Q: What surface of the Photinus pyralis protein sleepless does this nanobody cover?

The target is: MYIKTLLATLFLVHAAVARLHCYECDSSKGHTNCQSGSGIDKVECEEPPQDAGQLCVAYSENVNGVTKYVRECAIEGATADYQTIPLCPSMKEEGRDLPKCETCGGNYCNDAPL

The starting nanobody is: QVQLVESGGGLVQPGGSLRLSCAASGRTFRHYTINWVRQPPGKGLEWVSGISQNGGKTTYADSVEGRFTIIRDNDKKMVYLQMTSLKTEDTAVYYCAKGLTYGNLELLDYEGQGTQVTVSS

A: It covers strands and loops where the target's acidic Glu24, Glu46 and Glu72 accompany nonpolar Val43, Ala74 and Ile75, and it reaches a helix at Glu94. Numbering runs sequentially along each chain, without an antibody scheme. All structures and binding outcomes here are computational estimates, not measurements.

Q: What does changing the binder's asparagine 54 to alanine do?

A: The modelled interface improves, making this the running best. Alanine gives up asparagine's side-chain hydrogen bonds to target Glu94 but keeps the backbone one and still rests against target Arg96. Binder Ser52 gains a hydrogen bond to Glu94, which may compensate.

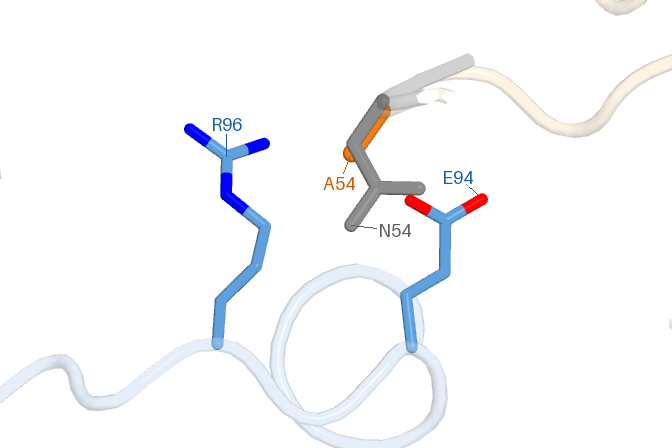
Asparagine 54 (gray) to alanine (orange), with target Glu94 and Arg96 (blue). Each close-up shows one of several predicted models, with close polar atoms joined by dashes; the text counts only contacts that most of the models share.

Q: What about arginine 27 to serine with tyrosine 110 to leucine?

A: Computed binding drops sharply, and no reliable pose emerges. Arg27 forms a salt bridge with target Glu24 and lies against Val43 and Cys73, which short, neutral serine is unlikely to reproduce. Binder Tyr110 has no steady contact, though its edit may contribute.

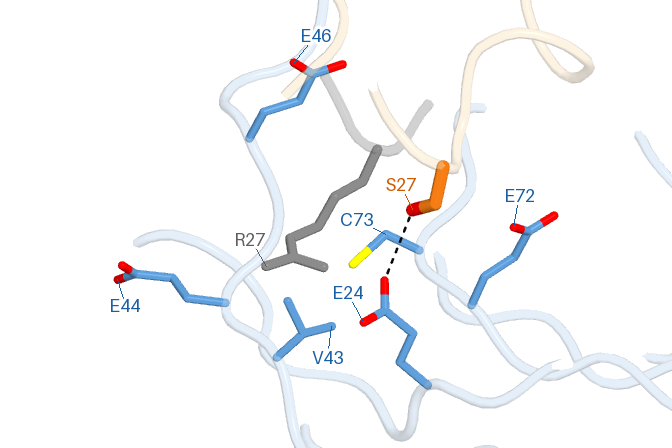
Arginine 27 to serine, with target Glu24, Val43 and Cys73.

Q: And arginine 27 to leucine with tyrosine 102 to asparagine?

A: The pair badly underperforms in silico and cannot be placed with confidence. Leucine has no charge for target Glu24, and asparagine replaces a ring touching target Ala80. Either loss could matter.

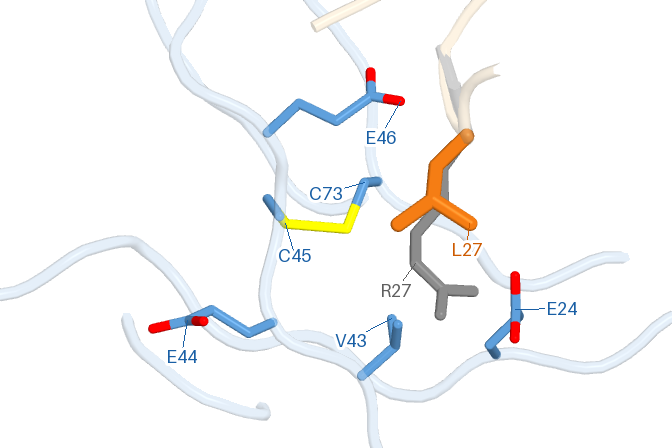
Arginine 27 to leucine, with target Glu24, Val43 and Cys73.

Q: How does leucine 100 to phenylalanine fare?

A: Predicted affinity is far lower. Leu100 sits against target Ile75 and Ala78. The variant's pose is uncertain, so contacts cannot explain the drop.

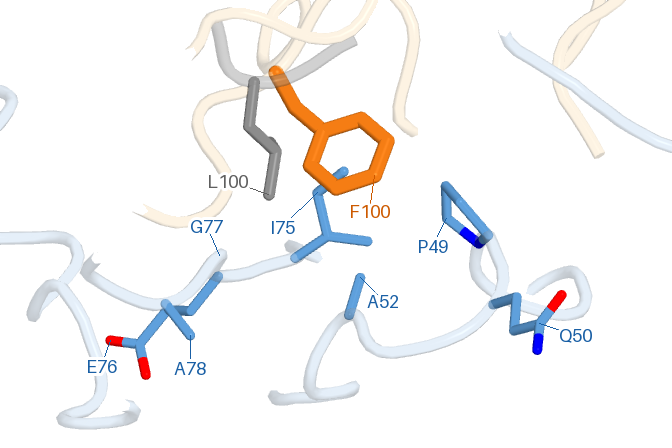
Leucine 100 to phenylalanine, with target Ile75 and Ala78.

Q: What follows from tyrosine 32 to aspartate with tyrosine 102 to leucine?

A: The predicted effect is strongly negative, with no dependable pose. Tyr32 covers target Pro49 and Ile75, while binder Tyr102 touches target Ala80. Aspartate's charge probably suits that nonpolar patch poorly, but neither edit is isolated.

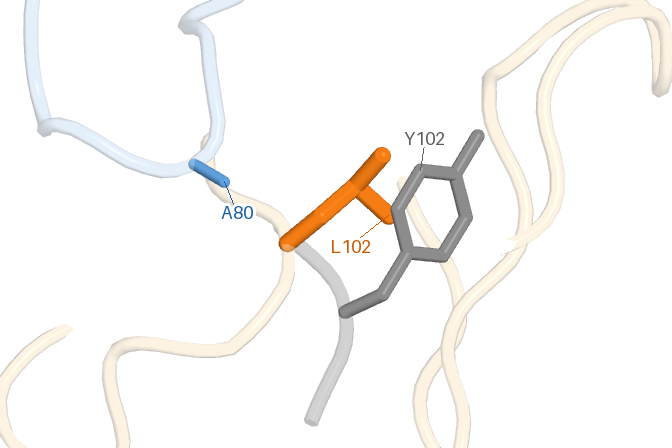
Tyrosine 102 to leucine, with target Ala80.

Q: And arginine 27 to tryptophan?

A: Computed binding falls steeply, and the binder's placement becomes unclear. This single edit suggests that a large ring cannot replace arginine's charge pairing with target Glu24.

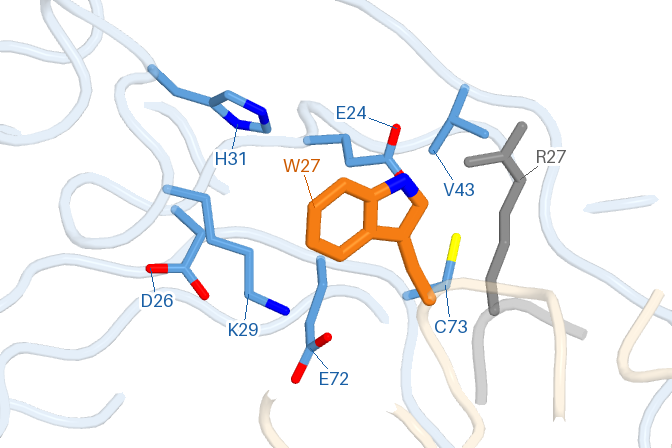
Arginine 27 to tryptophan, with target Glu24, Val43 and Cys73.

Q: What about arginine 27 to tyrosine with tyrosine 32 to tryptophan?

A: The modelled interface deteriorates severely, leaving no trustworthy pose. Tyrosine cannot supply the salt bridge to target Glu24, and tryptophan may crowd Pro49 and Ile75. Their effects cannot be separated.

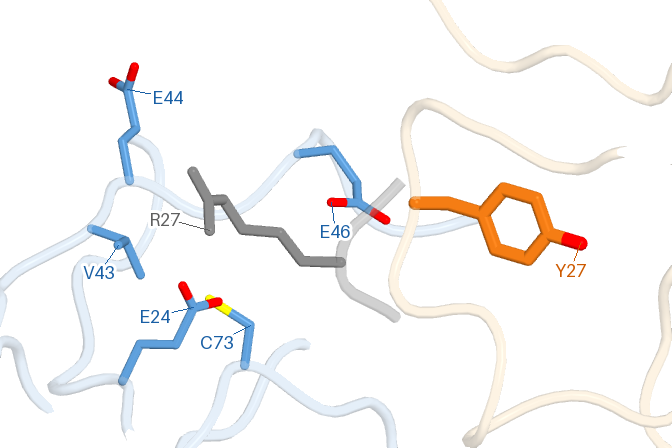
Arginine 27 to tyrosine, overlaid on the earlier pose, with target Glu24 and Val43.

Q: How does arginine 30 to lysine compare?

A: Predicted affinity is about level, and the edit is not kept. Lysine preserves the salt bridge to target Glu72, adds a hydrogen bond to Tyr59 and avoids the like charges of Lys29 and Lys68. Either positive side chain seems adequate.

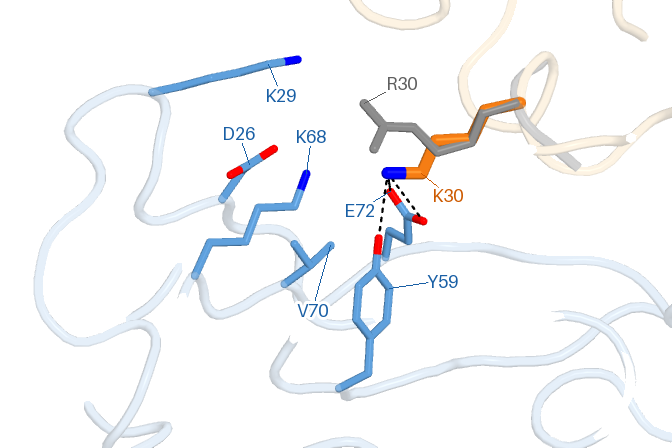
Arginine 30 to lysine, with target Tyr59 and Glu72.

Q: And glycine 56 to leucine?

A: Computed binding goes up, so Leu56 joins Ala54 in the running best. Glycine has no steady contact, whereas leucine lies against target Glu94 and Arg96 and hydrogen-bonds to Glu94 through its backbone. Covering more of this helix end probably helps. Elsewhere, binder Arg30 gains a salt bridge to target Asp26, while binder Gln53 loses its backbone bond to Glu94.

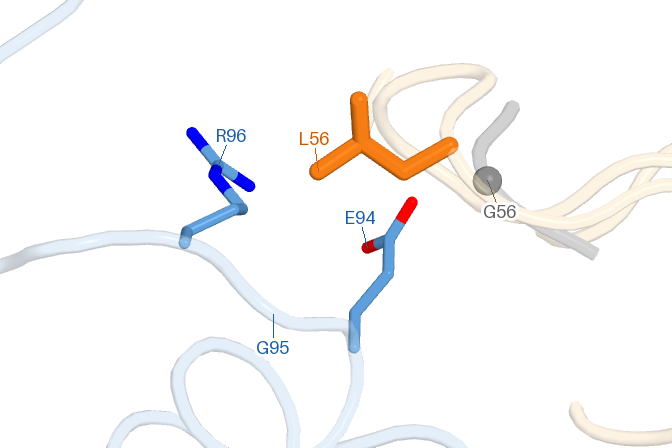
Glycine 56 to leucine, with target Glu94, Gly95 and Arg96.

Q: What does serine 52 to asparagine do?

A: It underperforms in silico by a wide margin. Serine hydrogen-bonds to target Glu94, but asparagine only grazes it, and binder Ala54 loses its bond there too. The longer amide apparently fits less well than a small hydroxyl.

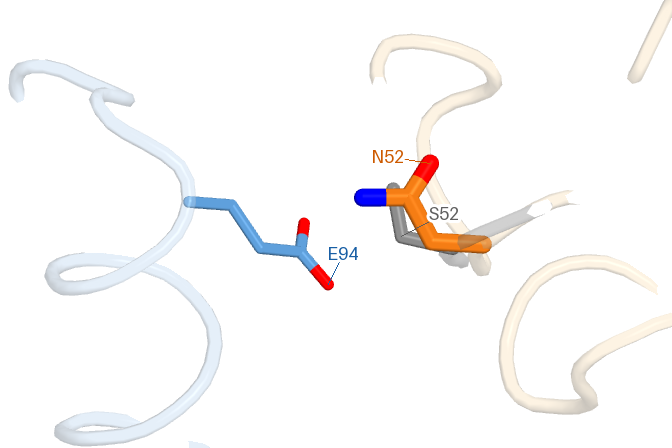
Serine 52 to asparagine, with target Glu94.

Q: And glutamine 53 to tyrosine?

A: Predicted affinity is much lower. Tyrosine gains packing and a backbone hydrogen bond at target Glu94, which glutamine hardly reaches, so local contacts do not explain this. Farther away, binder Arg27 loses its bond to the backbone of target Glu44.

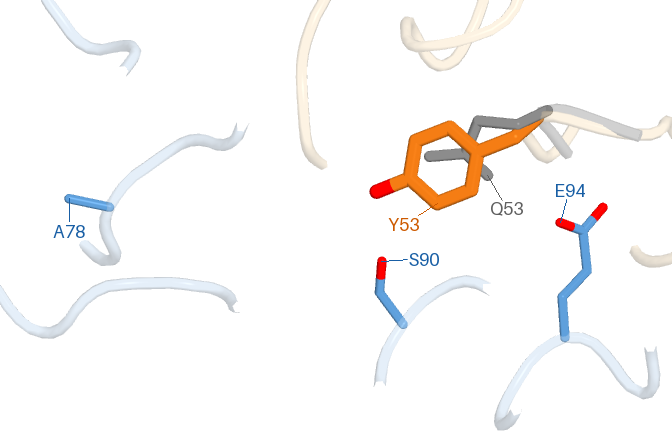
Glutamine 53 to tyrosine, with target Ala78, Ser90 and Glu94.

Q: How does arginine 27 to phenylalanine fare?

A: The modelled interface deteriorates greatly. Phenylalanine merely brushes target Glu46, and the Glu24 salt bridge disappears. The pose shifts, and binder Thr28 loses its packing against target Glu46, Cys73 and Ala74, suggesting that arginine anchors this loop.

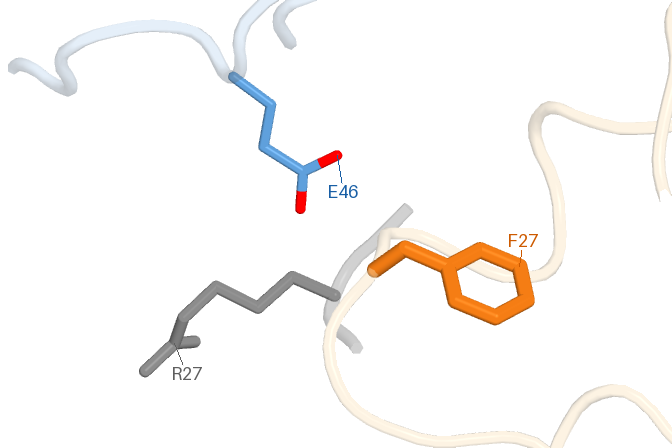
Arginine 27 to phenylalanine, with target Glu46 and the old binder overlaid on the new pose.

Q: What about leucine 100 to phenylalanine with aspartate 109 to leucine?

A: The predicted effect is strongly positive, and both edits enter the running best. In a shifted pose, Phe100 trades leucine's contact with target Ala78 for Ala52, Ile75, Glu76, Gly77 and Ile85. Binder Leu109 meets target Pro49, where aspartate has no steady partner, and binder Gln1 settles along target Glu47 to Pro49.

Phenylalanine without Leu109 fares badly in the earlier round, so replacing a negative charge near this acidic target may permit a pose that accommodates the ring. That is an inference: Leu109 is never tried alone, and Leu56 is now present too.

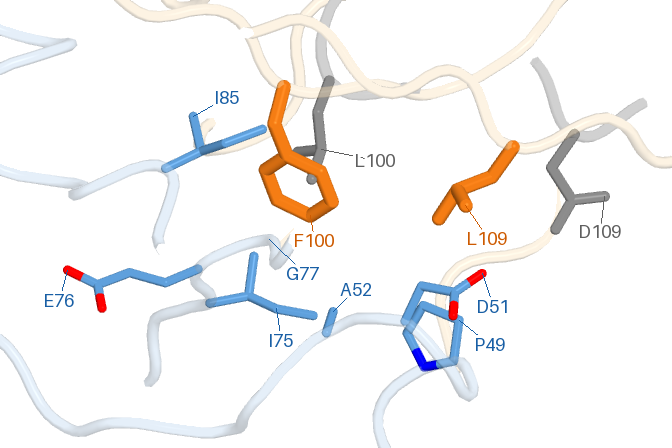
Leucine 100 to phenylalanine and aspartate 109 to leucine, with target Pro49, Ala52, Ile75 and Ile85.

Q: And phenylalanine 100 to tyrosine?

A: Computed binding goes down. The ring keeps target Ala52, Ile75 and Gly77 but loses Glu76 and Ile85. The added hydroxyl may sit awkwardly in this largely nonpolar site.

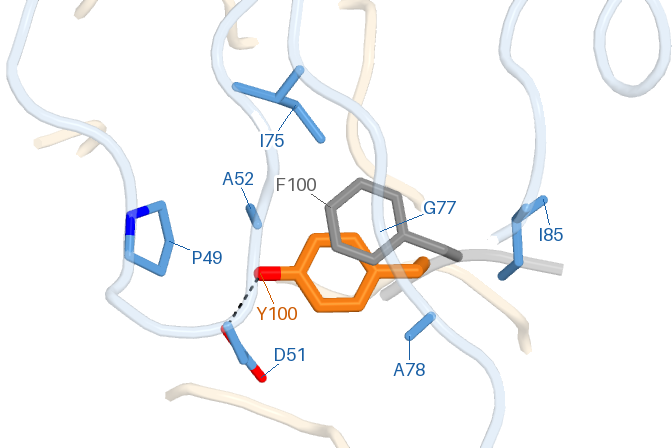
Phenylalanine 100 to tyrosine, with target Ala52, Ile75 and Ile85.

Q: What does serine 52 to arginine do?

A: It heavily underperforms the running best in silico. Arginine gains a salt bridge to target Glu93 and a bond to the Ser90 backbone, but forfeits the hydrogen bond to Glu94. The pose moves, and binder Gln1 loses contacts with target Glu47 and Pro48. As with asparagine, size may be the problem.

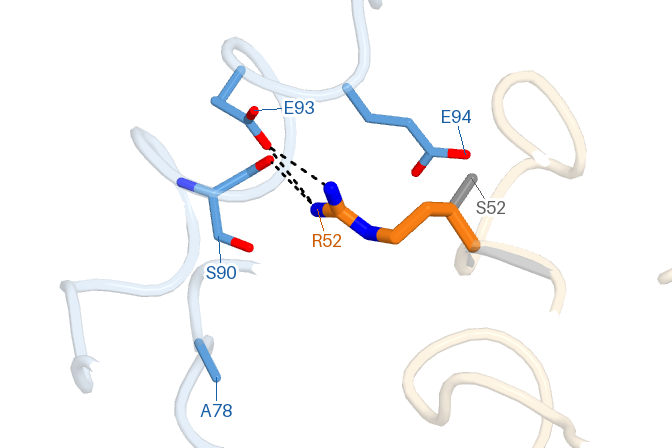
Serine 52 to arginine, with target Ser90, Glu93 and Glu94 and the old binder overlaid on the new pose.

Q: And arginine 30 to lysine with tyrosine 102 to methionine?

A: Predicted affinity is far lower. Lysine retains the salt bridge to target Glu72. Binder Tyr102 now lies along target Pro86, Pro89, Ser90 and Glu93, whereas methionine meets Thr79 and Tyr82 instead. Since lysine alone is neutral in an earlier design, losing the ring is the likelier cause.

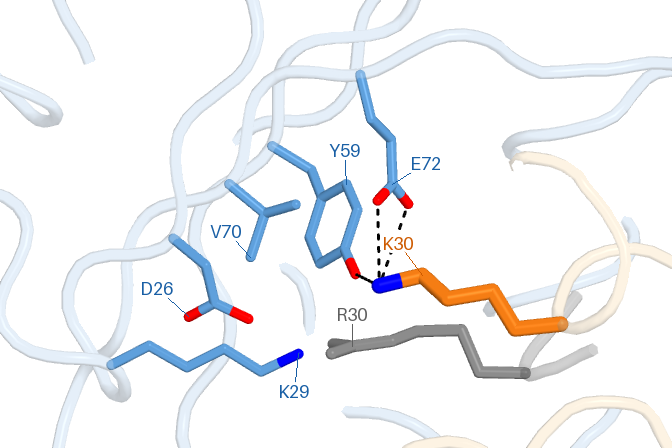
Arginine 30 to lysine, with target Tyr59 and Glu72.

Q: Which design is best overall?

A: The one combining asparagine 54 to alanine, glycine 56 to leucine, leucine 100 to phenylalanine and aspartate 109 to leucine. It far outperforms the start in silico, with a confidently predicted interface.

Its sequence is: QVQLVESGGGLVQPGGSLRLSCAASGRTFRHYTINWVRQPPGKGLEWVSGISQAGLKTTYADSVEGRFTIIRDNDKKMVYLQMTSLKTEDTAVYYCAKGFTYGNLELLLYEGQGTQVTVSS

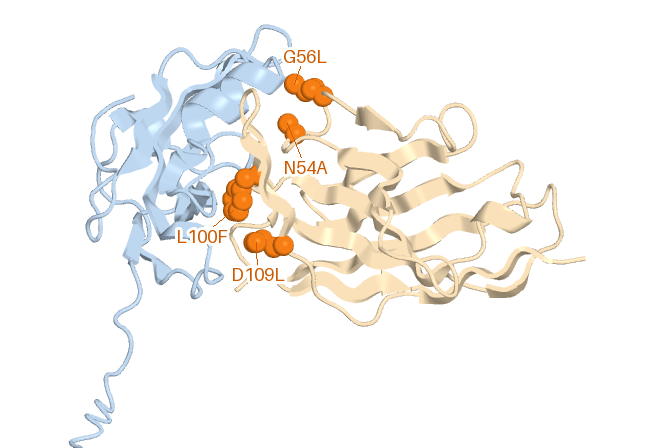
The final complex, with the target pale blue, the binder pale orange and the changed side chains as orange spheres.

Q: What does this target want from a binder?

A: The predictions favor arginine at binder position 27 for target Glu24, and a positive side chain at 30 for target Glu72. Around target Glu94 and Arg96, they favor a binder with small Ser52 and Ala54, glutamine retained at 53 and leucine at 56. The target's nonpolar Pro49, Ile75 and Ile85 suit binder Phe100 and Leu109 together. Binder Tyr32 and Tyr102 look worth keeping, though that evidence comes from paired edits.

They disfavor uncharged replacements at 27, larger side chains at 52, and tyrosine at 53 or 100. New local contacts can accompany lower predicted affinity, so each edit needs judging across the whole interface.